# Editing a nanobody against a DUF5655 domain-containing protein

The target was a DUF5655 domain-containing protein: MLKPITQRNKEYKSVVDEIKVYTEENLLSNKSEEVIALYEKYRSAIINLTDDIEVKPQKWYIAFKKDKRNICDIEIQKAGLKIAINVKKGTLDDPKKITRDISELGHLGNGDYELKVSDDKNLEYVMSLIKQAIIER

The starting nanobody, numbered sequentially rather than by an antibody scheme, was: EVQLVESGGGLVQPGGSLTLSCAASGSSISDDTAAWYRQAPGKKRELVAGISYFGDTLYADSVKGRFTISRDNAKNSVYLQMNSLRAEDTAVYYCAVDLSTSPYGYHWGQGTLVTVSS

Structure prediction before any mutation:
């Protein structure tokens, strides 16, 4: 006979807690419907850029990965999204100059370039920036 | 325009405690992510602790269990309780606010020096 049900439940819960520490659901809690919809639109666009994008929630942001390499991160804020893009310093082609170089600042997440969005008006342009992290322009 | 003024820095012995305060003026920061960063000579400015607009907190591994960030929106202020201080905590500490309505990065205070020395 296995351990008592009560003790088995504690052991199972402990293992589950170790494996699954962070979720998108937790990061979306307490966010407005507008910001949730905005996040889901950007999320959908990112995962459609190439096959096999992994969505990996962290404590304060969602990491998007291809072949275990971080592509970009999204931090969900009250009024919009902060997106960090993981391209090699000096290599990002951003003719609209909407990103900021954060390479000299120790920061959460990955990537040396950051931008914020509060709507989807620049969605395709932002995807062109993130695609550079995928394909090494 | 928001202005941030840090206070509470000083000289303290190893094992001691300090409380840093950051008072914001010019606009409310209650909807914004706030953070404490620190910069030791010759090093990048690094995140110490962050607090979201709804109170969720995050800490650098080097300070977990020793430092506590908090906010008091009624006083438009952010705090850092630093306990069990070590020599490696010596740095200028900066308050930072990531204004959720701004497309730009953090707004910064001028910094307050913390020196941990025997």
């Amino acid at each position: 006979m296995l351990k008592p049900i009560t003790q088995r439940n504690k052991e199972y819960k402990s293992v589950v807690d170790e494996i699954k520490v962070y979720t998108e659901e937790n990061l979306l809690s307490n966010k407005s419907e507008e910001v949730i919809a905005l996040y889901e639109k950007y999320r959908s666009a990112i995962i459609n850029l190439t096959d096999d994008i992994e969505v990996k929630p962290q404590k304060w942001y969602i990491a998007f990965k291809k072949d275990k390499r971080n592509i970009c991160d999204i931090e969900i804020q009250k009024a919009g999204l902060k997106i960090a893009i993981n391209v090699k310093k000096g290599t990002l082609d951003d003719p609209k100059k909407i990103t900021r170089d954060i390479s000299e600042l120790g920061h959460l997440g990955n990537g040396d370039y950051e931008l914020k969005v509060s709507d989807d008006k620049n969605l395709e342009y932002v995807m062109s920036l993130i695609k550079q992290a995928i394909i090494e322009r | 325009e928001v202005q941030l003024v840090e206070s509470g820095g000083g000289l303290v012995q190893p094992g001691g405690s300090l409380t840093l305060s950051c008072a914001a003026s010019g606009s409310s920061i209650s909807d914004d992510t706030a953070a404490w960063y620190r910069q030791a000579p010759g090093k990048k400015r690094e995140l110490v602790a962050g607090i979201s607009y709804f109170g969720d907190t995050l800490y650098a591994d080097s300070v977990k269990g020793r430092f506590t960030i908090s906010r008091d929106n009624a006083k438009n202020s952010v705090y850092l309780q630093m306990n069990s201080l070590r020599a490696e905590d010596t740095a200028v500490y900066y308050c930072a606010v990531d204004l959720s309505t701004s497309p730009y990065g953090y707004h910064w205070g001028q910094g307050t020096l913390v020196t941990v020395s025997s």

Every structure and binding outcome described here was predicted by computation, not measured.

## 1. Gly105 to Tyr

Applied to this binder, Gly105 to Tyr in CDR3 was predicted to be neutral for binding. Glycine grazed target Arg100 and Glu114, and tyrosine only grazed Arg100, so the ring found little to hold. Contacts shifted elsewhere without net benefit, and the starting design remained the baseline.

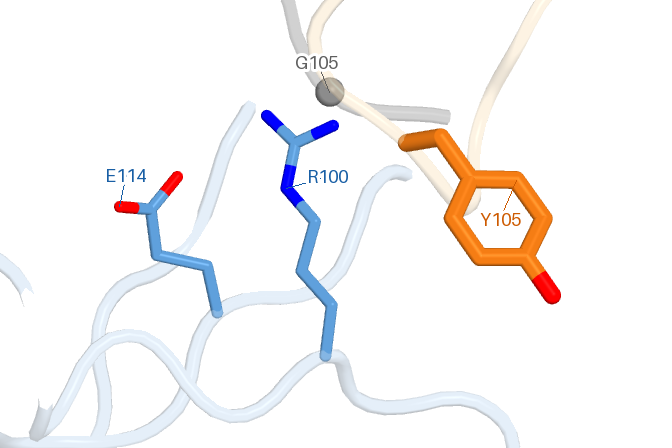
Gly105 to Tyr beside target Arg100 and Glu114, with the old side chain gray, the new one orange and target residues blue. These views use one predicted model apiece and draw its polar contacts as dashes; the discussion ignores those that don't recur across predictions.

## 2. Ser52 to Thr

Computationally, the binder carrying Ser52 to Thr in CDR2 bound comparably to the baseline. Both side chains rested against target Trp60. Binder Asp56 gained a hydrogen bond to that tryptophan, to no evident advantage, and the edit was set aside.

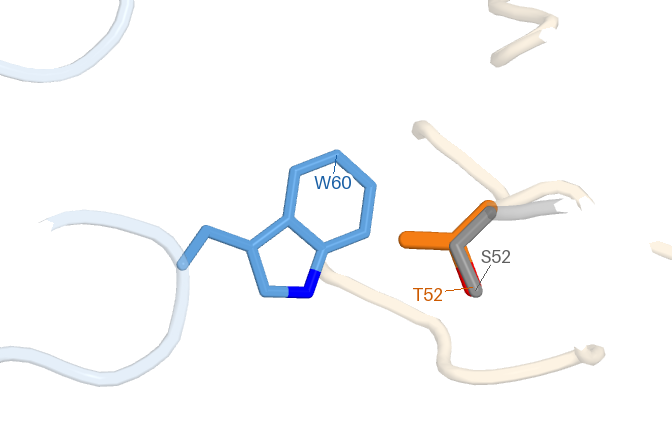
Ser52 to Thr beside target Trp60.

## 3. Asp31 to Glu, Gly50 to Glu, Leu58 to Phe

The computed outcome of Asp31 to Glu in CDR1, with Gly50 to Glu and Leu58 to Phe in CDR2, was negative for binding. Glu31 preserved the salt bridge to target Lys78. Glu50 pressed against target Trp60 and Leu108, perhaps an uncomfortable place for a charge, while Phe58 lost leucine's contact with target Lys59. No single cause was isolated, and none of the edits was kept.

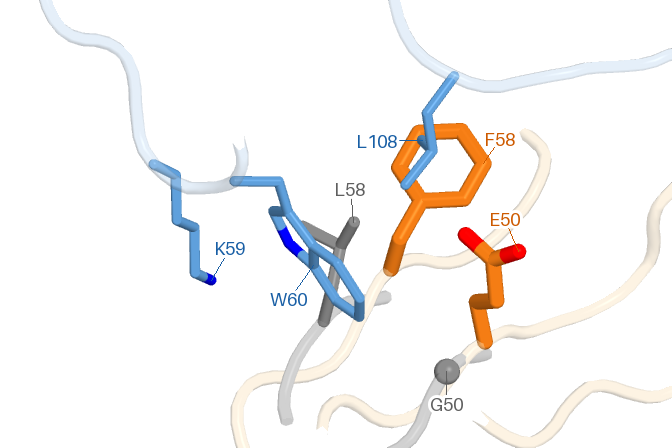
Leu58 to Phe and Gly50 to Glu near target Lys59, Trp60 and Leu108.

## 4. Ser52 to Thr, Asp56 to Ser

Following Ser52 to Thr and Asp56 to Ser in CDR2, the modelled complex showed improved binding. Thr52 still lay against target Trp60, and Ser56 hydrogen-bonded to that residue, which Asp56 had only brushed.

Thr52 alone had been neutral, which pointed to Ser56, at least in this pairing. Since Asp56 also bonded to target Trp60 in variant 2, the benefit may have come from a smaller, uncharged group beside the ring. Both edits entered the baseline.

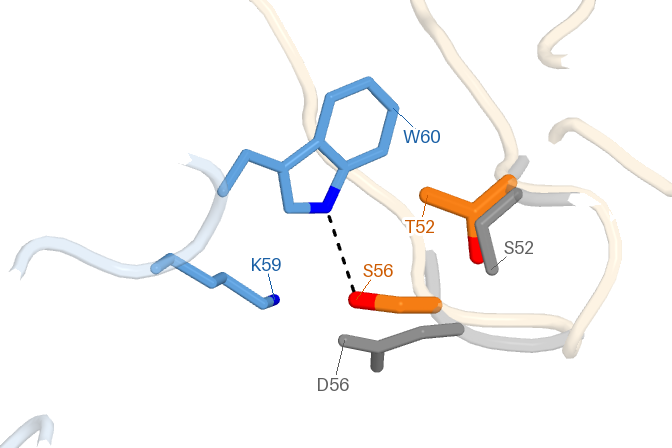
Asp56 to Ser and Ser52 to Thr near target Lys59 and Trp60.

## 5. Ile51 to Leu, Thr52 to Val, Thr101 to Ala

With Ile51 to Leu and Thr52 to Val in CDR2, plus Thr101 to Ala in CDR3, predicted affinity fell. Leu51 lost a faint contact with target Trp60, Val52 stayed against it, and Ala101 still skimmed target Ala79. The cost may have been indirect: despite gains elsewhere, binder Asp31 lost its salt bridge to target Lys78, and binder Thr33 its packing against Trp60. The baseline stood.

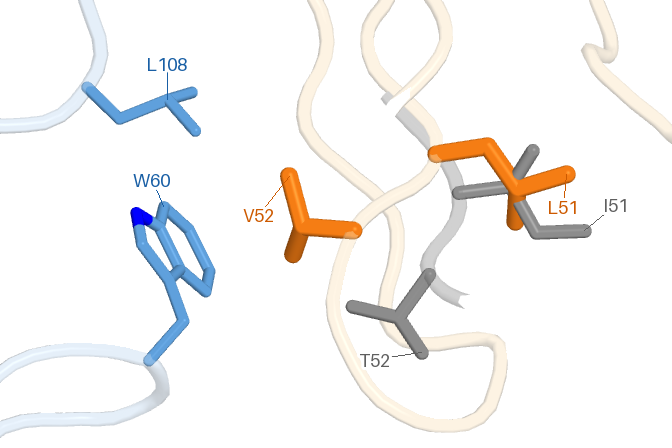
Thr52 to Val and Ile51 to Leu near target Trp60 and Leu108.

## 6. Phe54 to Tyr

Phe54 to Tyr in CDR2 was, by prediction, a probable improvement. Phenylalanine had hardly reached target Asn30 and Lys31, whereas tyrosine settled against Asn30. The added hydroxyl plausibly suited this polar loop better than a bare ring did. Tyr54 was carried forward.

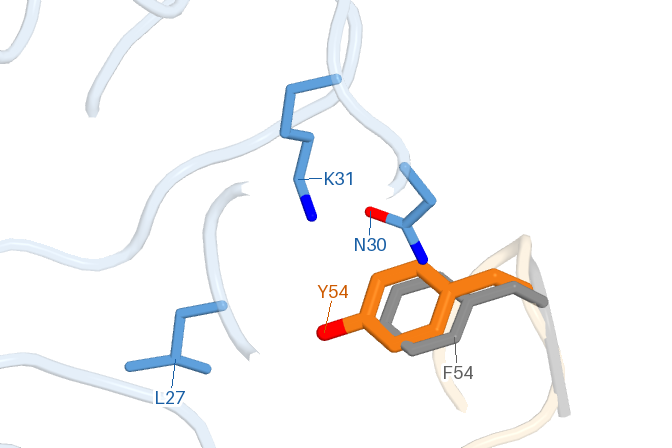
Phe54 to Tyr near target Leu27, Asn30 and Lys31.

## 7. Ser30 to Arg, Thr101 to Ser, Tyr104 to Glu

Together, Ser30 to Arg in CDR1 and Thr101 to Ser and Tyr104 to Glu in CDR3 were predicted to be beneficial. The contacts did not explain why: binder position 30 still had no steady partner, 101 still grazed target Ala79, and 104 kept its backbone hydrogen bond to target Lys116. Glutamate may have complemented the positive charge of target Arg100 and Lys116, but its contribution was not isolated. All three edits joined the baseline.

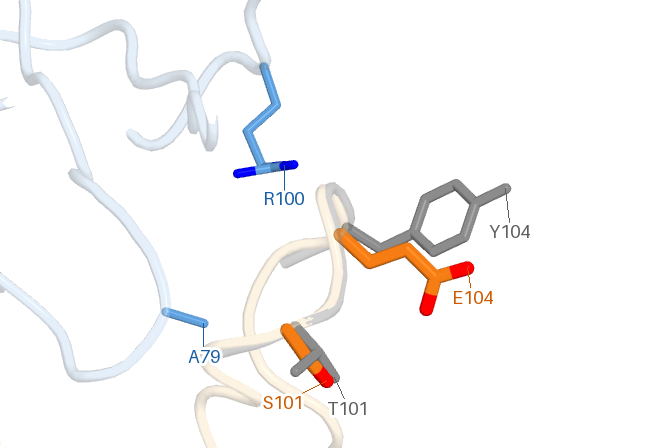
Tyr104 to Glu and Thr101 to Ser near target Ala79 and Arg100.

## 8. Leu99 to Arg, Glu104 to Val

Computationally, the binder carrying Leu99 to Arg and Glu104 to Val in CDR3 bound less favorably than the baseline. Both positions retained their backbone hydrogen bonds to target Lys116. Adding a positive charge and removing a negative one near that lysine may have been electrostatically costly. Neither edit was kept.

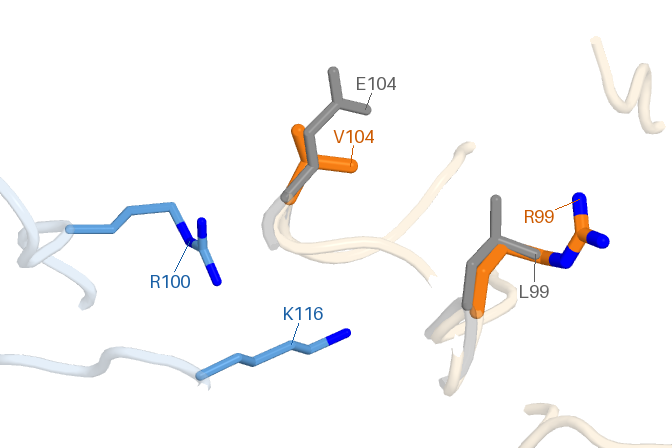
Glu104 to Val and Leu99 to Arg near target Arg100 and Lys116.

## 9. Ser56 to Asp, Glu104 to Tyr

The computed outcome of two reversions, Ser56 to Asp and Glu104 to Tyr, was negative for binding. In the baseline, Ser56 both hydrogen-bonded to target Trp60 and nestled against it, while Asp56 kept only the bond. Tyr104 preserved the backbone bond to target Lys116. The result agreed with variants 4 and 7 without separating the edits, and both were discarded.

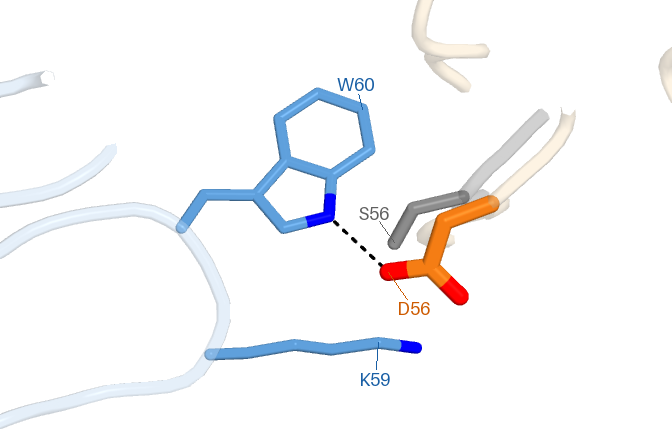
Ser56 to Asp near target Lys59 and Trp60.

## 10. Thr57 to Ile

Following Thr57 to Ile in CDR2, the modelled complex showed essentially unchanged binding. Either residue hydrogen-bonded to target Lys59 through its backbone, which probably made threonine's hydroxyl dispensable. The baseline retained Thr57.

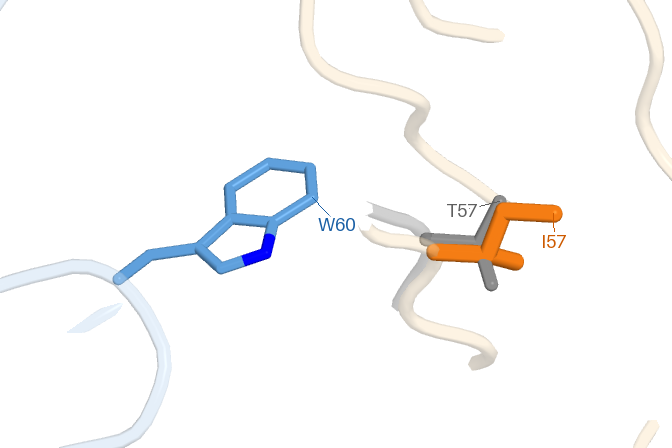
Thr57 to Ile near target Trp60.

## 11. Tyr54 to Asp, Glu104 to Ser

With Tyr54 to Asp and Glu104 to Ser, predicted affinity stayed about where it was. Asp54 made only glancing contact with target Asn30, where tyrosine had packed. Ser104 kept the backbone bond to target Lys116 and added one to target Arg100. A negative charge at binder position 104 thus seemed unnecessary in this combination. The baseline was unchanged.

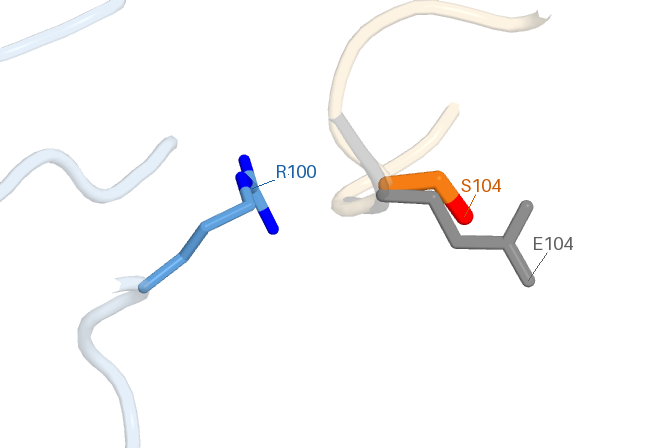
Glu104 to Ser beside target Arg100.

## 12. Tyr53 to Asp

Tyr53 to Asp in CDR2 was computed to be a probable wash. Tyrosine had hydrogen-bonded to the backbone of target Asn30 and lain against target Lys31 and Lys78, while aspartate scarcely reached Lys78. Either those contacts mattered little, or attraction between the acid and the lysines made up for them. Tyr53 stayed.

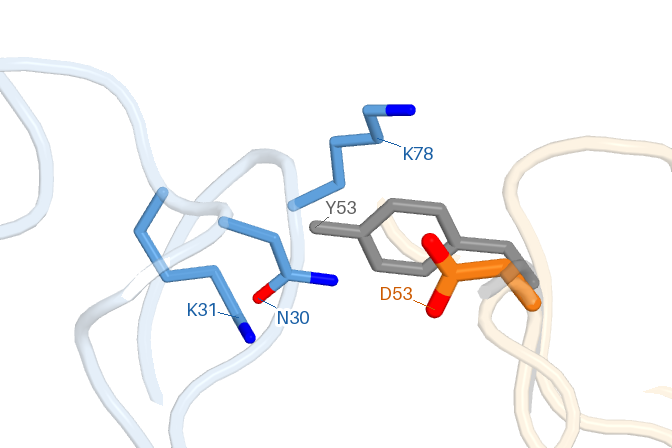
Tyr53 to Asp near target Asn30, Lys31 and Lys78.

## 13. Tyr53 to Val, Leu58 to Lys, Ser100 to Leu

Tyr53 to Val and Leu58 to Lys in CDR2, with Ser100 to Leu in CDR3, were predicted to be strongly detrimental. The binder could not be placed reliably, so only the old contacts offered clues. Tyr53 had met target Asn30, Lys31 and Lys78; Leu58 had covered target Lys59, Trp60 and Leu108; and Ser100 had hydrogen-bonded to the target backbone at Lys78 and Ala79.

Lysine would bring charge to a largely hydrophobic patch, and leucine lacks serine's hydroxyl, but any of the edits could have contributed. All were dropped.

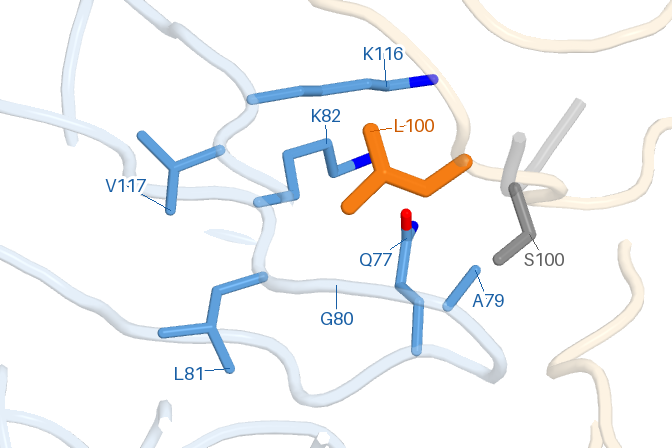
Ser100 to Leu with target Gln77, Ala79, Gly80, Leu81, Lys82, Lys116 and Val117.

## 14. Tyr53 to Phe, Glu104 to Trp

Computationally, the binder carrying Tyr53 to Phe and Glu104 to Trp bound unfavorably compared with the baseline. Phe53 stayed against target Lys31 and Lys78 but lost the hydrogen bond to target Asn30. Trp104 kept its backbone bond to target Lys116, while binder Pro103 lost its own to target Arg100. Since variant 12 had tolerated losing the Asn30 bond, the bulky Trp104 was the likelier, though unproven, cause. Neither edit was adopted.

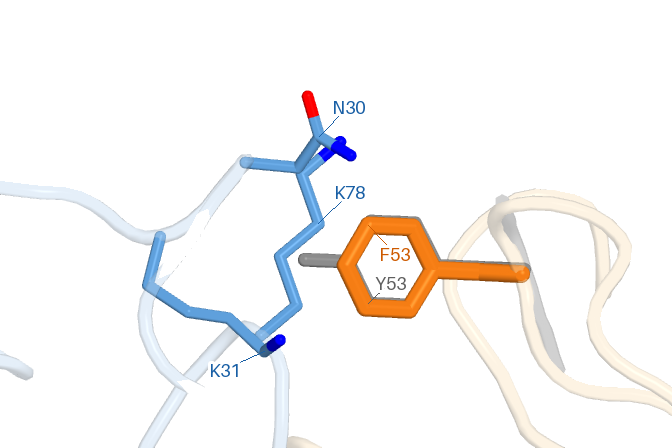
Tyr53 to Phe near target Asn30, Lys31 and Lys78.

## 15. Tyr54 to Asp

The computed outcome of Tyr54 to Asp alone was flat. Aspartate exchanged tyrosine's packing against target Asn30 for a hydrogen bond to it. Taken with variant 6, this suggested that a polar group mattered more here than a ring. The baseline kept Tyr54.

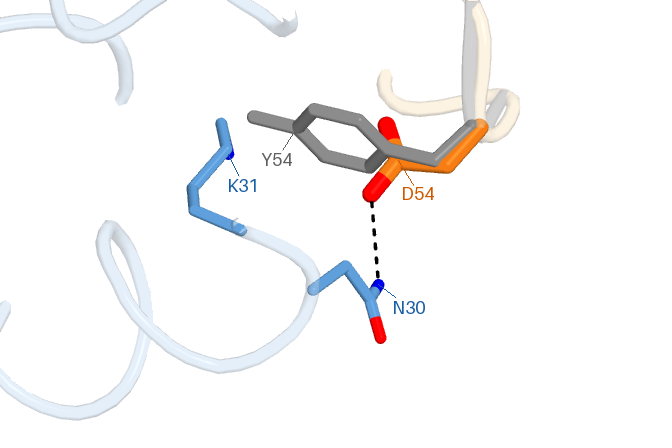
Tyr54 to Asp near target Asn30 and Lys31.

## 16. Gly50 to Asn, Leu58 to Val, Ser102 to Asp

Following Gly50 to Asn and Leu58 to Val in CDR2 and Ser102 to Asp in CDR3, the modelled complex showed severely impaired binding. Asn50, like glycine, only brushed target Trp60, and Asp102 kept the backbone bond to target Lys116, but the shorter Val58 no longer reached target Lys59. Binder Ser56 and Glu104 also lost their hydrogen bonds to target Trp60 and Lys116, respectively. Both binder loops appeared disturbed, and the variant was rejected.

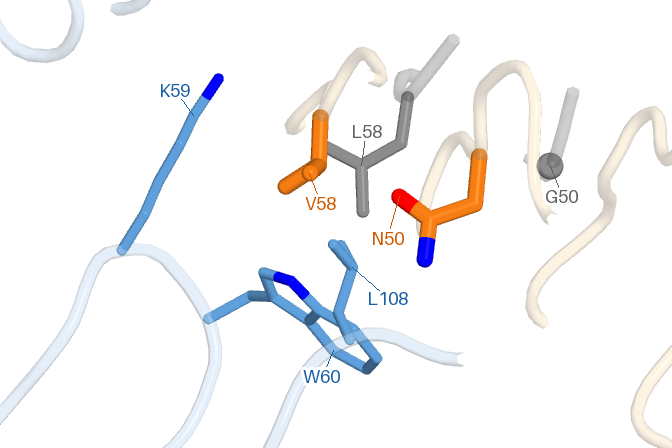
Leu58 to Val and Gly50 to Asn near target Lys59, Trp60 and Leu108.

## 17. Ser101 to Ile

With Ser101 to Ile in CDR3, predicted affinity held roughly level. Isoleucine sat against target Ala79, which serine had merely skimmed, but covering so small a residue apparently added little. Ser101 remained.

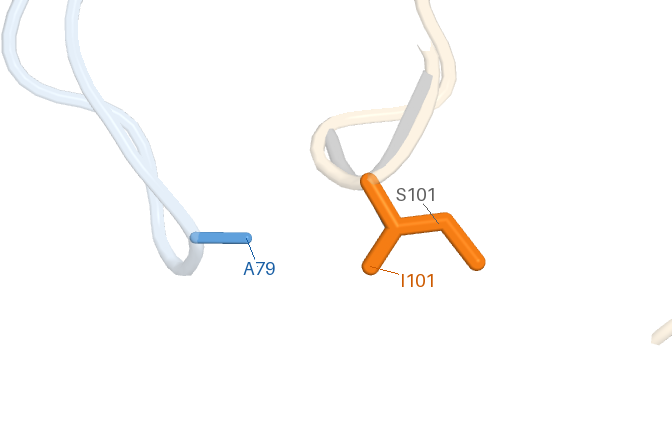
Ser101 to Ile beside target Ala79.

## 18. Thr57 to Trp, Asp98 to Ser, Ser102 to Gln

Thr57 to Trp in CDR2, with Asp98 to Ser and Ser102 to Gln in CDR3, was by prediction a probable impairment, and a large one. Trp57 and Gln102 preserved their backbone bonds to target Lys59 and Lys116, respectively. Asp98 had formed salt bridges with target Lys82 and Lys116 and a hydrogen bond to target Gln77, whereas Ser98 only hydrogen-bonded to Lys116.

Losing those charge pairs plausibly outweighed relief from the like charge of target Glu75, although the accompanying edits may have contributed. The baseline stood.

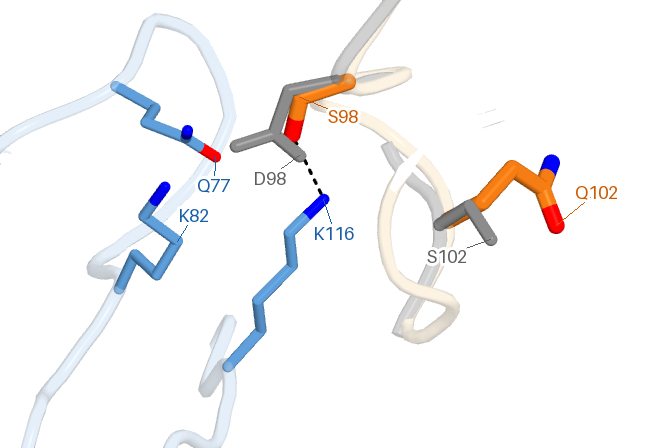
Asp98 to Ser and Ser102 to Gln near target Gln77, Lys82 and Lys116.

## The resulting design and what the target favored

The best design was variant 7, which carried Ser30 to Arg, Ser52 to Thr, Phe54 to Tyr, Asp56 to Ser, Thr101 to Ser and Tyr104 to Glu. It had a confidently modelled interface and was predicted to bind far better than the starting nanobody.

Its sequence was: EVQLVESGGGLVQPGGSLTLSCAASGSSIRDDTAAWYRQAPGKKRELVAGITYYGSTLYADSVKGRFTISRDNAKNSVYLQMNSLRAEDTAVYYCAVDLSSSPEGYHWGQGTLVTVSS

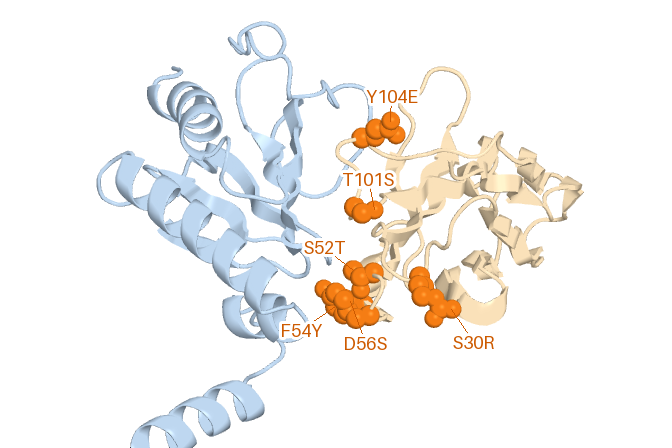
The whole final complex, with the target pale blue, the binder pale orange and side chains that differ from the start as orange spheres.

Around target Lys59, Trp60 and Leu108, the predictions favored compact, uncharged binder residues: Ser56 paired with Thr52, alongside Gly50 and the hydrophobic Leu58. Near target Asn30, they favored a polar group at binder position 54, either tyrosine or aspartate.

In CDR3, they favored an acid at 98 facing target Lys82 and Lys116, Ser100 bonding to the target backbone, and intact backbone bonds from binder positions 99, 102 and 104 to Lys116. Glutamate or serine suited 104, although that position was never edited alone. Binder Asp31 paired with target Lys78, and the unedited framework residues Lys44, Arg45, Leu47 and Trp108 lined the target loop from Ser103 to Leu108. Binder positions 53, 57, 101 and 105 each tolerated a substitution without gain.

The predictions argued against enlarging binder Gly50, replacing Leu58 or Ser100, removing the charge of Asp98, adding positive charge at 99, or placing a hydrophobic or aromatic side chain at 104. Each of these cautions was inferred from combined edits.